The binder covers a stretch of beta sheet on its target, a DUF695 domain-containing protein. This surface offers a strand edge for backbone hydrogen bonds, a hydrophobic face beside it, and several acidic residues around the rim.

Target sequence: MGLLSFFKSNKEDLDWDTIRSTEGVYPPNSITILMTETETGKPATGWLDLAYKDYPYKKYCPYNLQFSVEIDDSGSEELDMGTIEDYFKDLLKKECVVHVVARVATDFGMIMDMYIDNPEFAQATLMDLNEKEDKWIEFGCGFKYDPKWKEYRRIASLVG

Starting binder sequence: KIIFIIKVKSNGKMSKSDLIKYGIDQLKEEQEYYEELLEESGGKDEEARKIYEIISAAIKSLR

Predicted structure:
């Protein structure tokens, strides 16, 4: 028996099922507003949550879910992107821990970057919603295994 | 290309929704300055126009 493995086992280790049920799983928000341009000179604006820079539980939420909604100019003044964010975030939170780390609007619509712990429930939920005849809004989504939170670090590097 | 960044100050009691609303208010105050520059130049101050327009886009996208 290795002595190092013995030392490791003597500490109180919280497993993910315990951690995810605590208030600390969602850190106090630290919002930075971003105002940028794309390579074509179009606005790309939104926010980044810097609370996640030193977030200790990243390894338990290794799946980046990039969520998008196309919003044209005629509909954008009548539909708040925060309403869209809340609808999908709350839907997924029924089955996942969901960290919405950034939201950016461009000339084609909005993109949310999320990190989640259970992509299977998220995928099933979004597929079921997408198959409904009366779905509220068209959306796109992509999942990426990102255990080091590389996409978050790329976005956070924009603010130094 | 980053044009402008605003870190929204928090007293530790504000929800994300409250932080966003406060950030929108900060942006509206900033935008008034550039609106004045545009009016003074008869719409000719190109740098002020660019900043005014990206602040408008940010306010809209944050709602």
């Amino acid at each position: 028996m290795g002595l190092l493995s013995f030392f490791k086992s003597n500490k109180e280790d919280l497993d993910w099922d315990t951690i995810r049920s605590t208030e600390g799983v969602y850190p106090p928000n630290s919002i930075t507003i971003l105002m940028t341009e794309t390579e074509t000179g179009k606005p790309a604006t939104g926010w980044l949550d810097l609370a996640y820079k030193d977030y200790p539980y990243k390894k338990y939420c290794p799946y980046n879910l990039q969520f998008s909604v196309e919003i044209d100019d005629s509909g954008s003044e009548e539909l708040d992107m925060g309403t869209i964010e809340d609808y999908f975030k709350d839907l997924l939170k029924k089955e996942c821990v969901v960290h919405v780390v950034a939201r950016v609007a461009t000339d084609f619509g909005m993109i949310m970057d999320m990190y989640i712990d259970n992509p299977e429930f998220a995928q099933a939920t979004l597929m079921d919603l997408n198959e409904k005849e009366d779905k509220w809004i068209e959306f796109g989504c992509g999942f990426k295994y990102d255990p080091k939170w590389k996409e978050y670090r790329r976005i956070a590097s924009l603010v130094g | 290309k980053i044009i402008f960044i605003i870190k929204v100050k928090s007293n530790g009691k504000m929800s994300k929704s409250d932080l966003i609303k406060y950030g929108i208010d900060q942006l509206k105050e900033e935008q008034e300055y550039y609106e004045e520059l545009l009016e003074e130049s008869g719409g000719k101050d190109e740098e002020a126009r660019k900043i005014y327009e990206i602040i408008s886009a940010a306010i809209k996208s944050l709602r």

The 63-residue minibinder pairs its strand with target residues I31 to E37. Its first helix lies against target I31, I33, M35 and W47, while its second crosses target P43 and T45 and ends near D80. All structures and outcomes here come from prediction, and none from experiment. Each trial makes mutations in the parent sequence, meaning the best binder so far, and is judged against it.

Problem: What does I5T, in the binder's strand, do?

Solution: The mutation is predicted to be neutral and is not kept. Isoleucine touches target V159, whereas threonine touches target T32. Both side chains are beta-branched and suit a strand, which may make this an even trade.

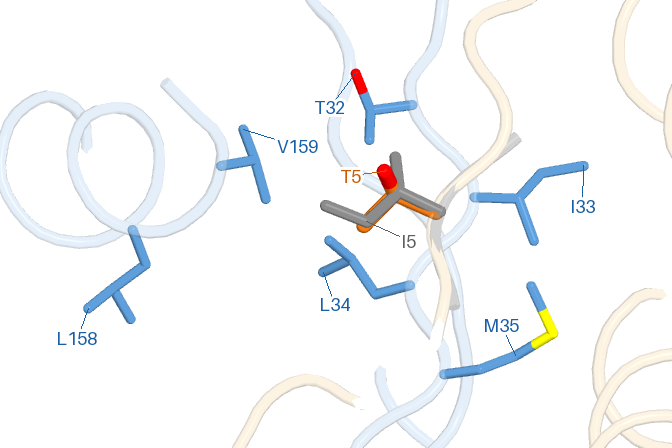
I5T, with the old side chain gray, the new one orange, and target residues including T32 and V159 blue. Here and below, any dashes link polar atoms that lie close in one sampled model; the text goes by what most predictions agree on, which may be fewer bonds.

Problem: How does I20W+L27M+R63H fare?

Solution: Predicted affinity falls sharply. In the parent sequence, I20 and L27 of the first helix cover target I31, W47, I33 and M35, while terminal R63 rests against target D80. The variant cannot be placed reliably. Crowding by tryptophan or loss of the arginine's charge could be responsible.

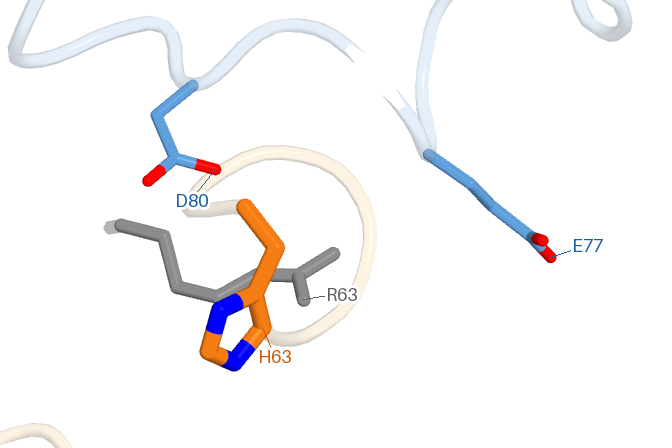
R63H, overlaid on the parent's pose, with target E77 and D80.

Problem: What follows from K16L+S61Q+L62Q, spread over both helices?

Solution: The variant underperforms in silico. Binder K16 originally touches target I31 and W47, S61 hydrogen-bonds to target T45, and L62 nestles against target I33, G46 and W47. The new contacts are uncertain, but glutamine may be too long at position 61 or too polar at 62.

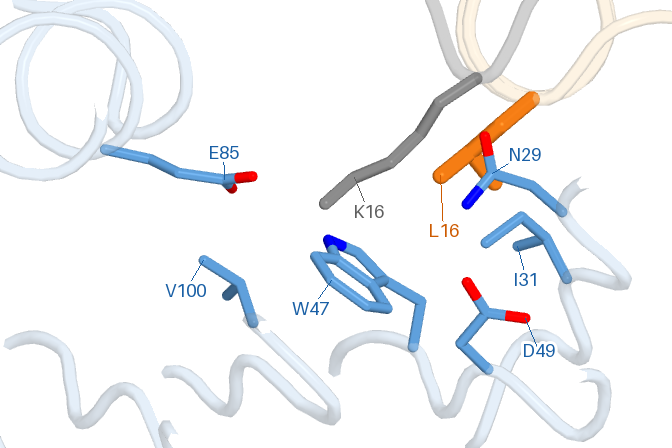
K16L, overlaid on the parent's pose, with target I31, W47 and E85.

Problem: How does the second helix respond to K50R+A57T+K60N?

Solution: Computed binding goes far down. Beforehand, K50 forms a salt bridge with target E37, A57 sits against target P43 with a backbone hydrogen bond to T45, and K60 has no lasting partner. No dependable arrangement emerges for the variant. Threonine is bulkier than alanine and less suited to a helix, though its effect is not isolated.

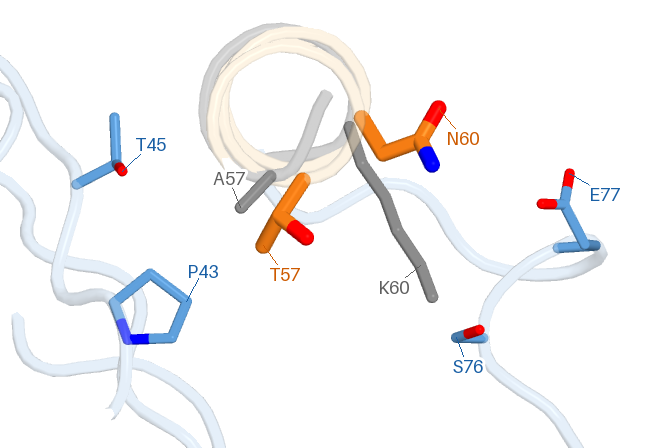
A57T+K60N with target P43, T45, S76 and E77.

Problem: What is the effect of K1M+A58P+L62Y?

Solution: This is expected to be a much weaker binder. The parent's K1 bonds to target E37 through the backbone, A58 meets target M35 and T45, and L62 occupies the patch by target W47. The variant's position is unresolved. Proline in the second helix is a plausible culprit, since it lacks the amide hydrogen that helical bonding uses.

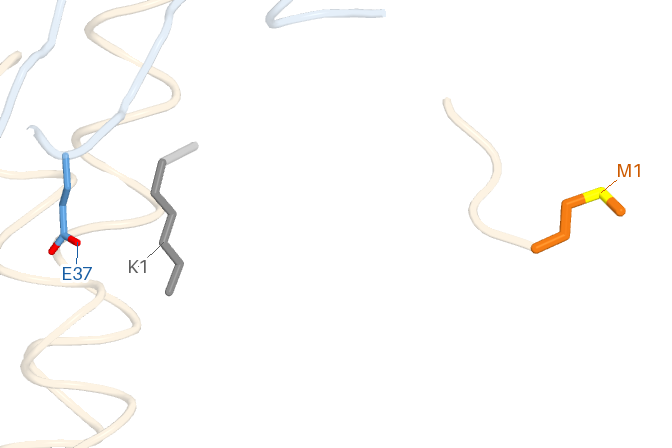
K1M, overlaid on the parent's pose, with target E37.

Problem: What does K60N do on its own?

Solution: Predicted affinity falls. Neither lysine nor asparagine holds a consistent contact with the target, so the contacts do not explain this. Asparagine's lower helix propensity, or the loss of a positive charge near an acidic surface, might matter.

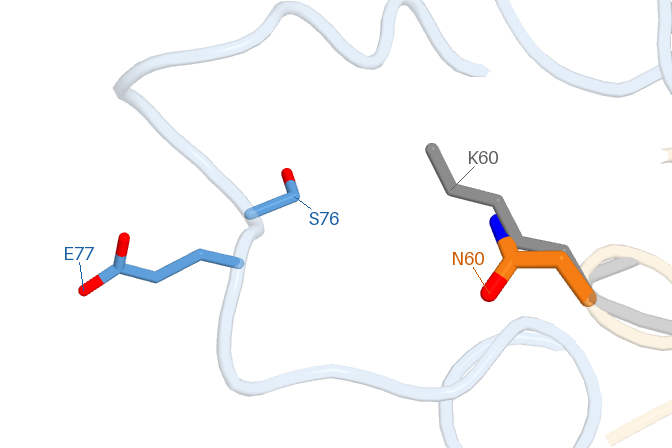
K60N with target S76 and E77.

Problem: How does I5N+K16D+A57Q compare with the parent sequence?

Solution: It is predicted to be strongly deleterious. The mutations alter the strand's contact with target V159, the first helix's with target I31 and W47, and the second helix's with target P43. What replaces these is unclear. Aspartate at binder position 16 may suffer from its short reach and from repulsion by nearby target acids.

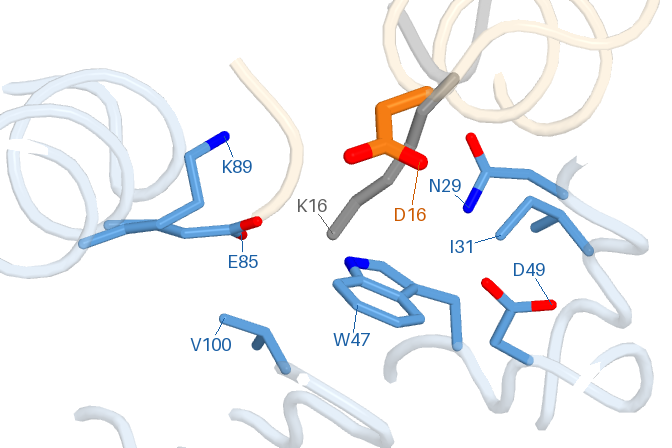
K16D, overlaid on the parent's pose, with target I31, W47, D49 and E85.

Problem: What happens with V8W+I54E+L62W?

Solution: The variant underperforms heavily in silico. Three hydrophobic contacts change at once: binder V8 on target I31, I54 on target M35, T36, P43 and T45, and L62 by target W47. Without a trustworthy model of the complex, one can only suspect that the tryptophans are too large or that glutamate is costly to bury.

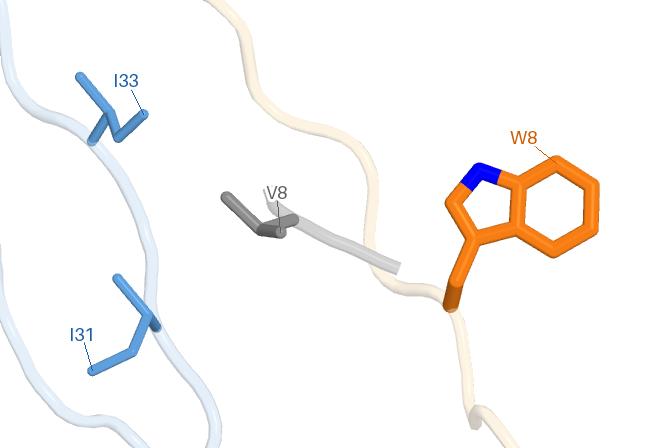
V8W, overlaid on the parent's pose, with target I31 and I33.

Problem: Where does K1R+I2A+S61R lead?

Solution: Computed binding goes down. In the parent sequence, K1 pairs with the backbone of target E37, I2 touches target T36 and L158, and S61 bonds to target T45. The variant has no well-defined placement. Alanine offers less hydrophobic surface than isoleucine, and arginine may not fit where serine does.

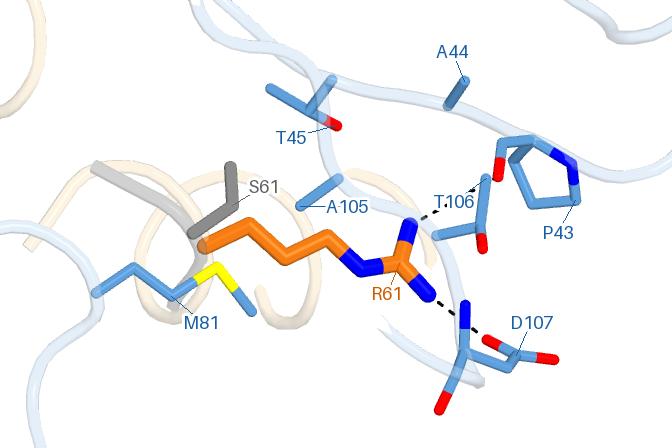
S61R with target P43, T45, M81 and A105.

Problem: What does R63A do at the binder's C-terminus?

Solution: Predicted affinity falls steeply. Arginine lies against target D80 and makes backbone hydrogen bonds to target M81 and G82. Alanine could in principle keep those bonds, yet the binder no longer settles into a clear position. This suggests that the side chain itself matters, through its length, its charge or both.

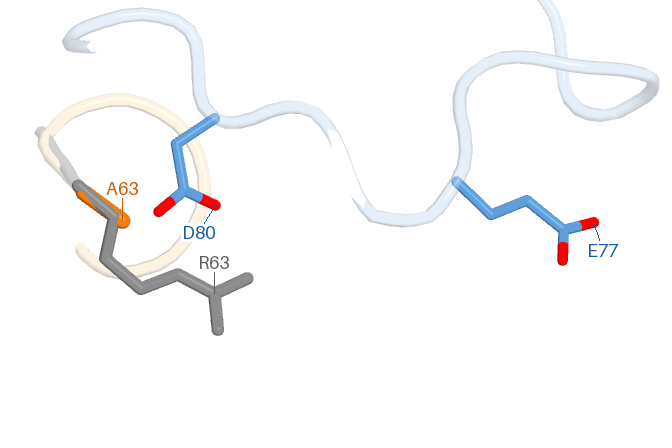
R63A with target E77 and D80.

Problem: What comes of I6L, in the binder's strand?

Solution: Predicted affinity rises greatly, and this variant becomes the parent sequence. The backbone hydrogen bond to target I33 stays, while the side chain shifts from target M35 to I33. Binder I2 and I54 both lose touch with target T36. Leucine branches farther from the backbone than isoleucine and may fit this hydrophobic face better.

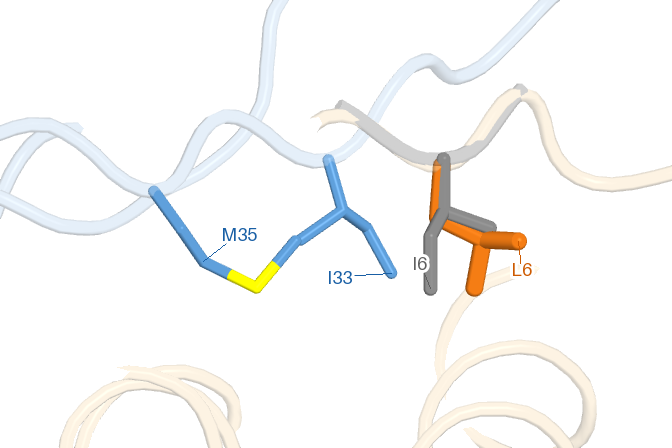
I6L with target I33 and M35.

Problem: How does S61A, in the second helix, fare?

Solution: It is predicted to be highly deleterious. The backbone hydrogen bond to target R103 survives, but the side-chain bond to target T45 disappears with the hydroxyl. Binder I2 and I54 regain contact with target T36 without making up the loss, so the serine's bond appears important.

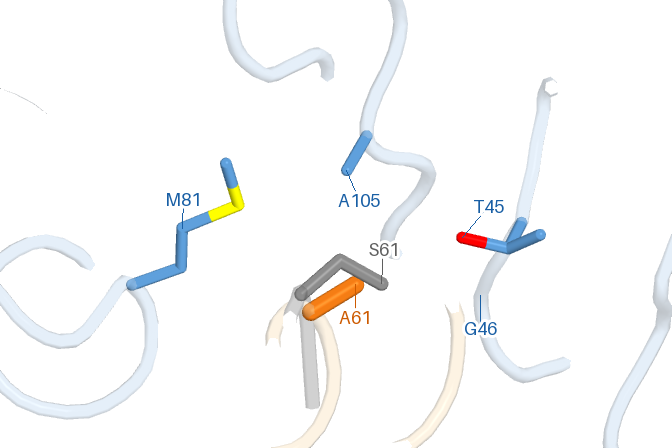
S61A with target T45, G46, M81 and A105.

Problem: What results from K16L+L19V+A58S?

Solution: A far weaker binder is expected. In the current parent sequence, K16 lies along target N29, I31 and W47 and forms a salt bridge with target E85. Binder L19 touches target N29 and I31, and A58 touches target M35 and T45. The variant's contacts cannot be established, but leucine cannot form that bridge, valine has less reach, and serine adds polarity to a close contact.

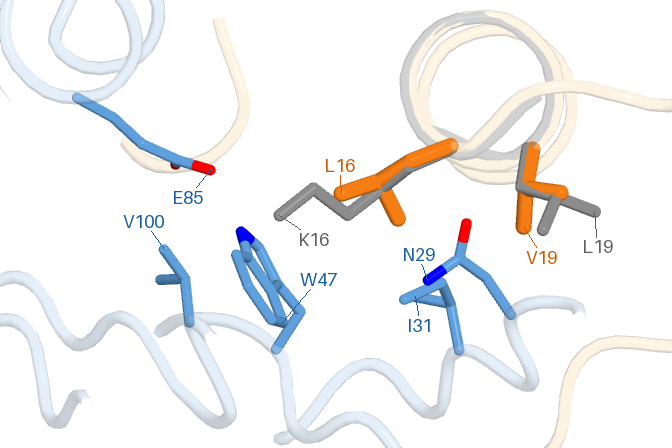
K16L+L19V, overlaid on the parent's pose, with target N29, I31, W47 and E85.

Problem: How does K1E+F4M+L62S affect the design?

Solution: Computed binding goes down sharply. Binder E1 keeps its backbone bond to target E37 but brings two negative charges together. Binder M4 preserves the phenylalanine's contacts with target M35. Binder S62 retains the backbone bond to target R103 but gives up target I33, G46 and W47. Elsewhere, I54 trades target P43 and T45 for T36, and R63 leaves target D80. Lost hydrophobic contact and charge repulsion are both plausible causes.

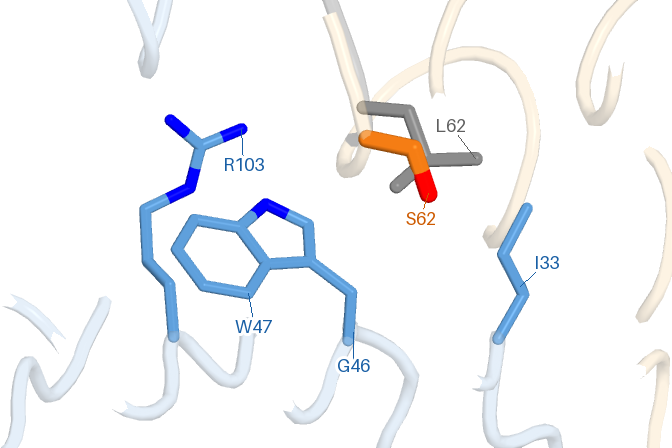
L62S with target I33, G46, W47 and R103.

Problem: What happens with I3F+K50R+I54L?

Solution: The variant outperforms the parent sequence in silico and replaces it. In the strand, F3 keeps contact with target T36 and reaches target L158, giving up the isoleucine's contact with target E37 and backbone bond to M35. In the second helix, R50 forms a salt bridge with target E37, which lysine only grazes in the parent. Binder L54 stays on target M35 and P43 and exchanges T45 for T36.

The N-terminus also adjusts: K1 loses its backbone bond to target E37, and I2 moves from target L158 to T36 and E37. The aromatic ring and arginine's longer reach may both help, but no mutation can be credited alone.

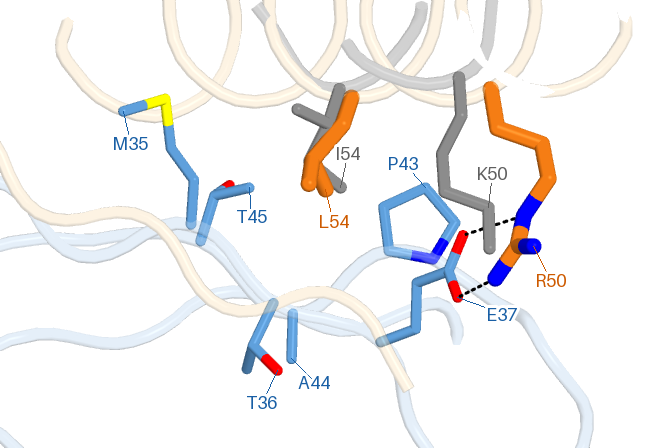
K50R+I54L with target M35, T36, E37, P43 and T45.

Problem: What is the effect of V8Y+L27M+R63K?

Solution: Predicted affinity falls a long way. The parent's V8 fits against target I31 and I33, L27 against target I33 and M35, and R63 against target D80. The variant's binding geometry is uncertain. Tyrosine may overfill the valine's space, and methionine and lysine may be imperfect substitutes despite their similar chemistry.

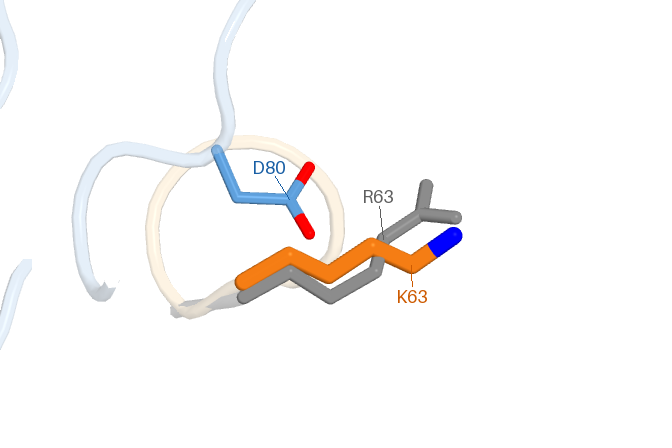
R63K with target D80.

Problem: How does I2L+I5T+K60R compare with the parent sequence?

Solution: Computed binding goes up, and all three mutations are kept. Binder L2 retains the contact with target E37 and the backbone hydrogen bond to T36, and adds a backbone bond to E37. Position 5 again swaps target V159 for T32, a change predicted to be neutral when tried alone in the starting binder. Binder R60, like lysine, only brushes target E77 and stays positive and helix-friendly. The added hydrogen bond may contribute, though the trial does not separate the effects.

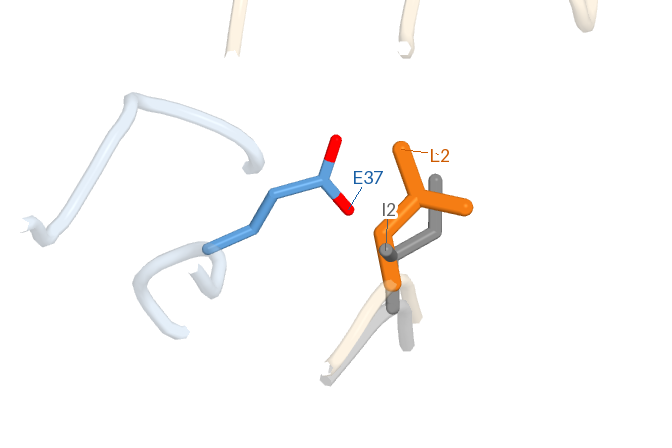
I2L with target E37.

The best design overall carries I2L+I3F+I5T+I6L+K50R+I54L+K60R. It is expected to be a much stronger binder than the starting sequence, and its interface is modelled with confidence.

Final binder sequence: KLFFTLKVKSNGKMSKSDLIKYGIDQLKEEQEYYEELLEESGGKDEEARRIYELISAAIRSLR

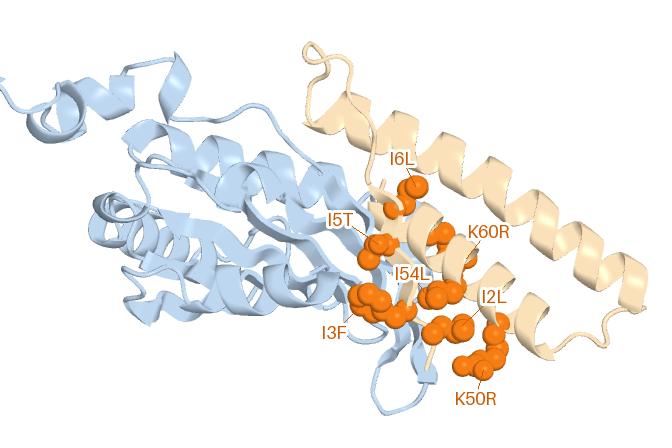
The whole final complex, with the target pale blue, the binder pale orange, and side chains that differ from the start as orange spheres.

For this target, the predictions favor a binder strand that pairs with target I31, I33 and M35, backed by well-fitted hydrophobic side chains. Leucine at binder position 6 is the clearest gain. Binder F4, V8, L19, I20, L27, L54 and L62 cover the rest of the hydrophobic face, with small alanines at 57 and 58 where the helix comes close. Position 5 accepts isoleucine or threonine, while L2, F3, R50 and L54 are favored as parts of combinations.

Among the binder's polar residues, single mutations support serine at 61 for its hydrogen bond to target T45, arginine at 63 beside target D80, and lysine over asparagine at 60, where arginine also appears acceptable. Binder K16 and R50 supply positive partners for target E85 and E37. The predictions argue against trimming S61 or R63 to alanine. More tentatively, since these mutations come only in groups, they disfavor large aromatics at binder positions 8, 20 and 62, polar residues at 62, acids at 1, 16 and 54, and proline in the second helix.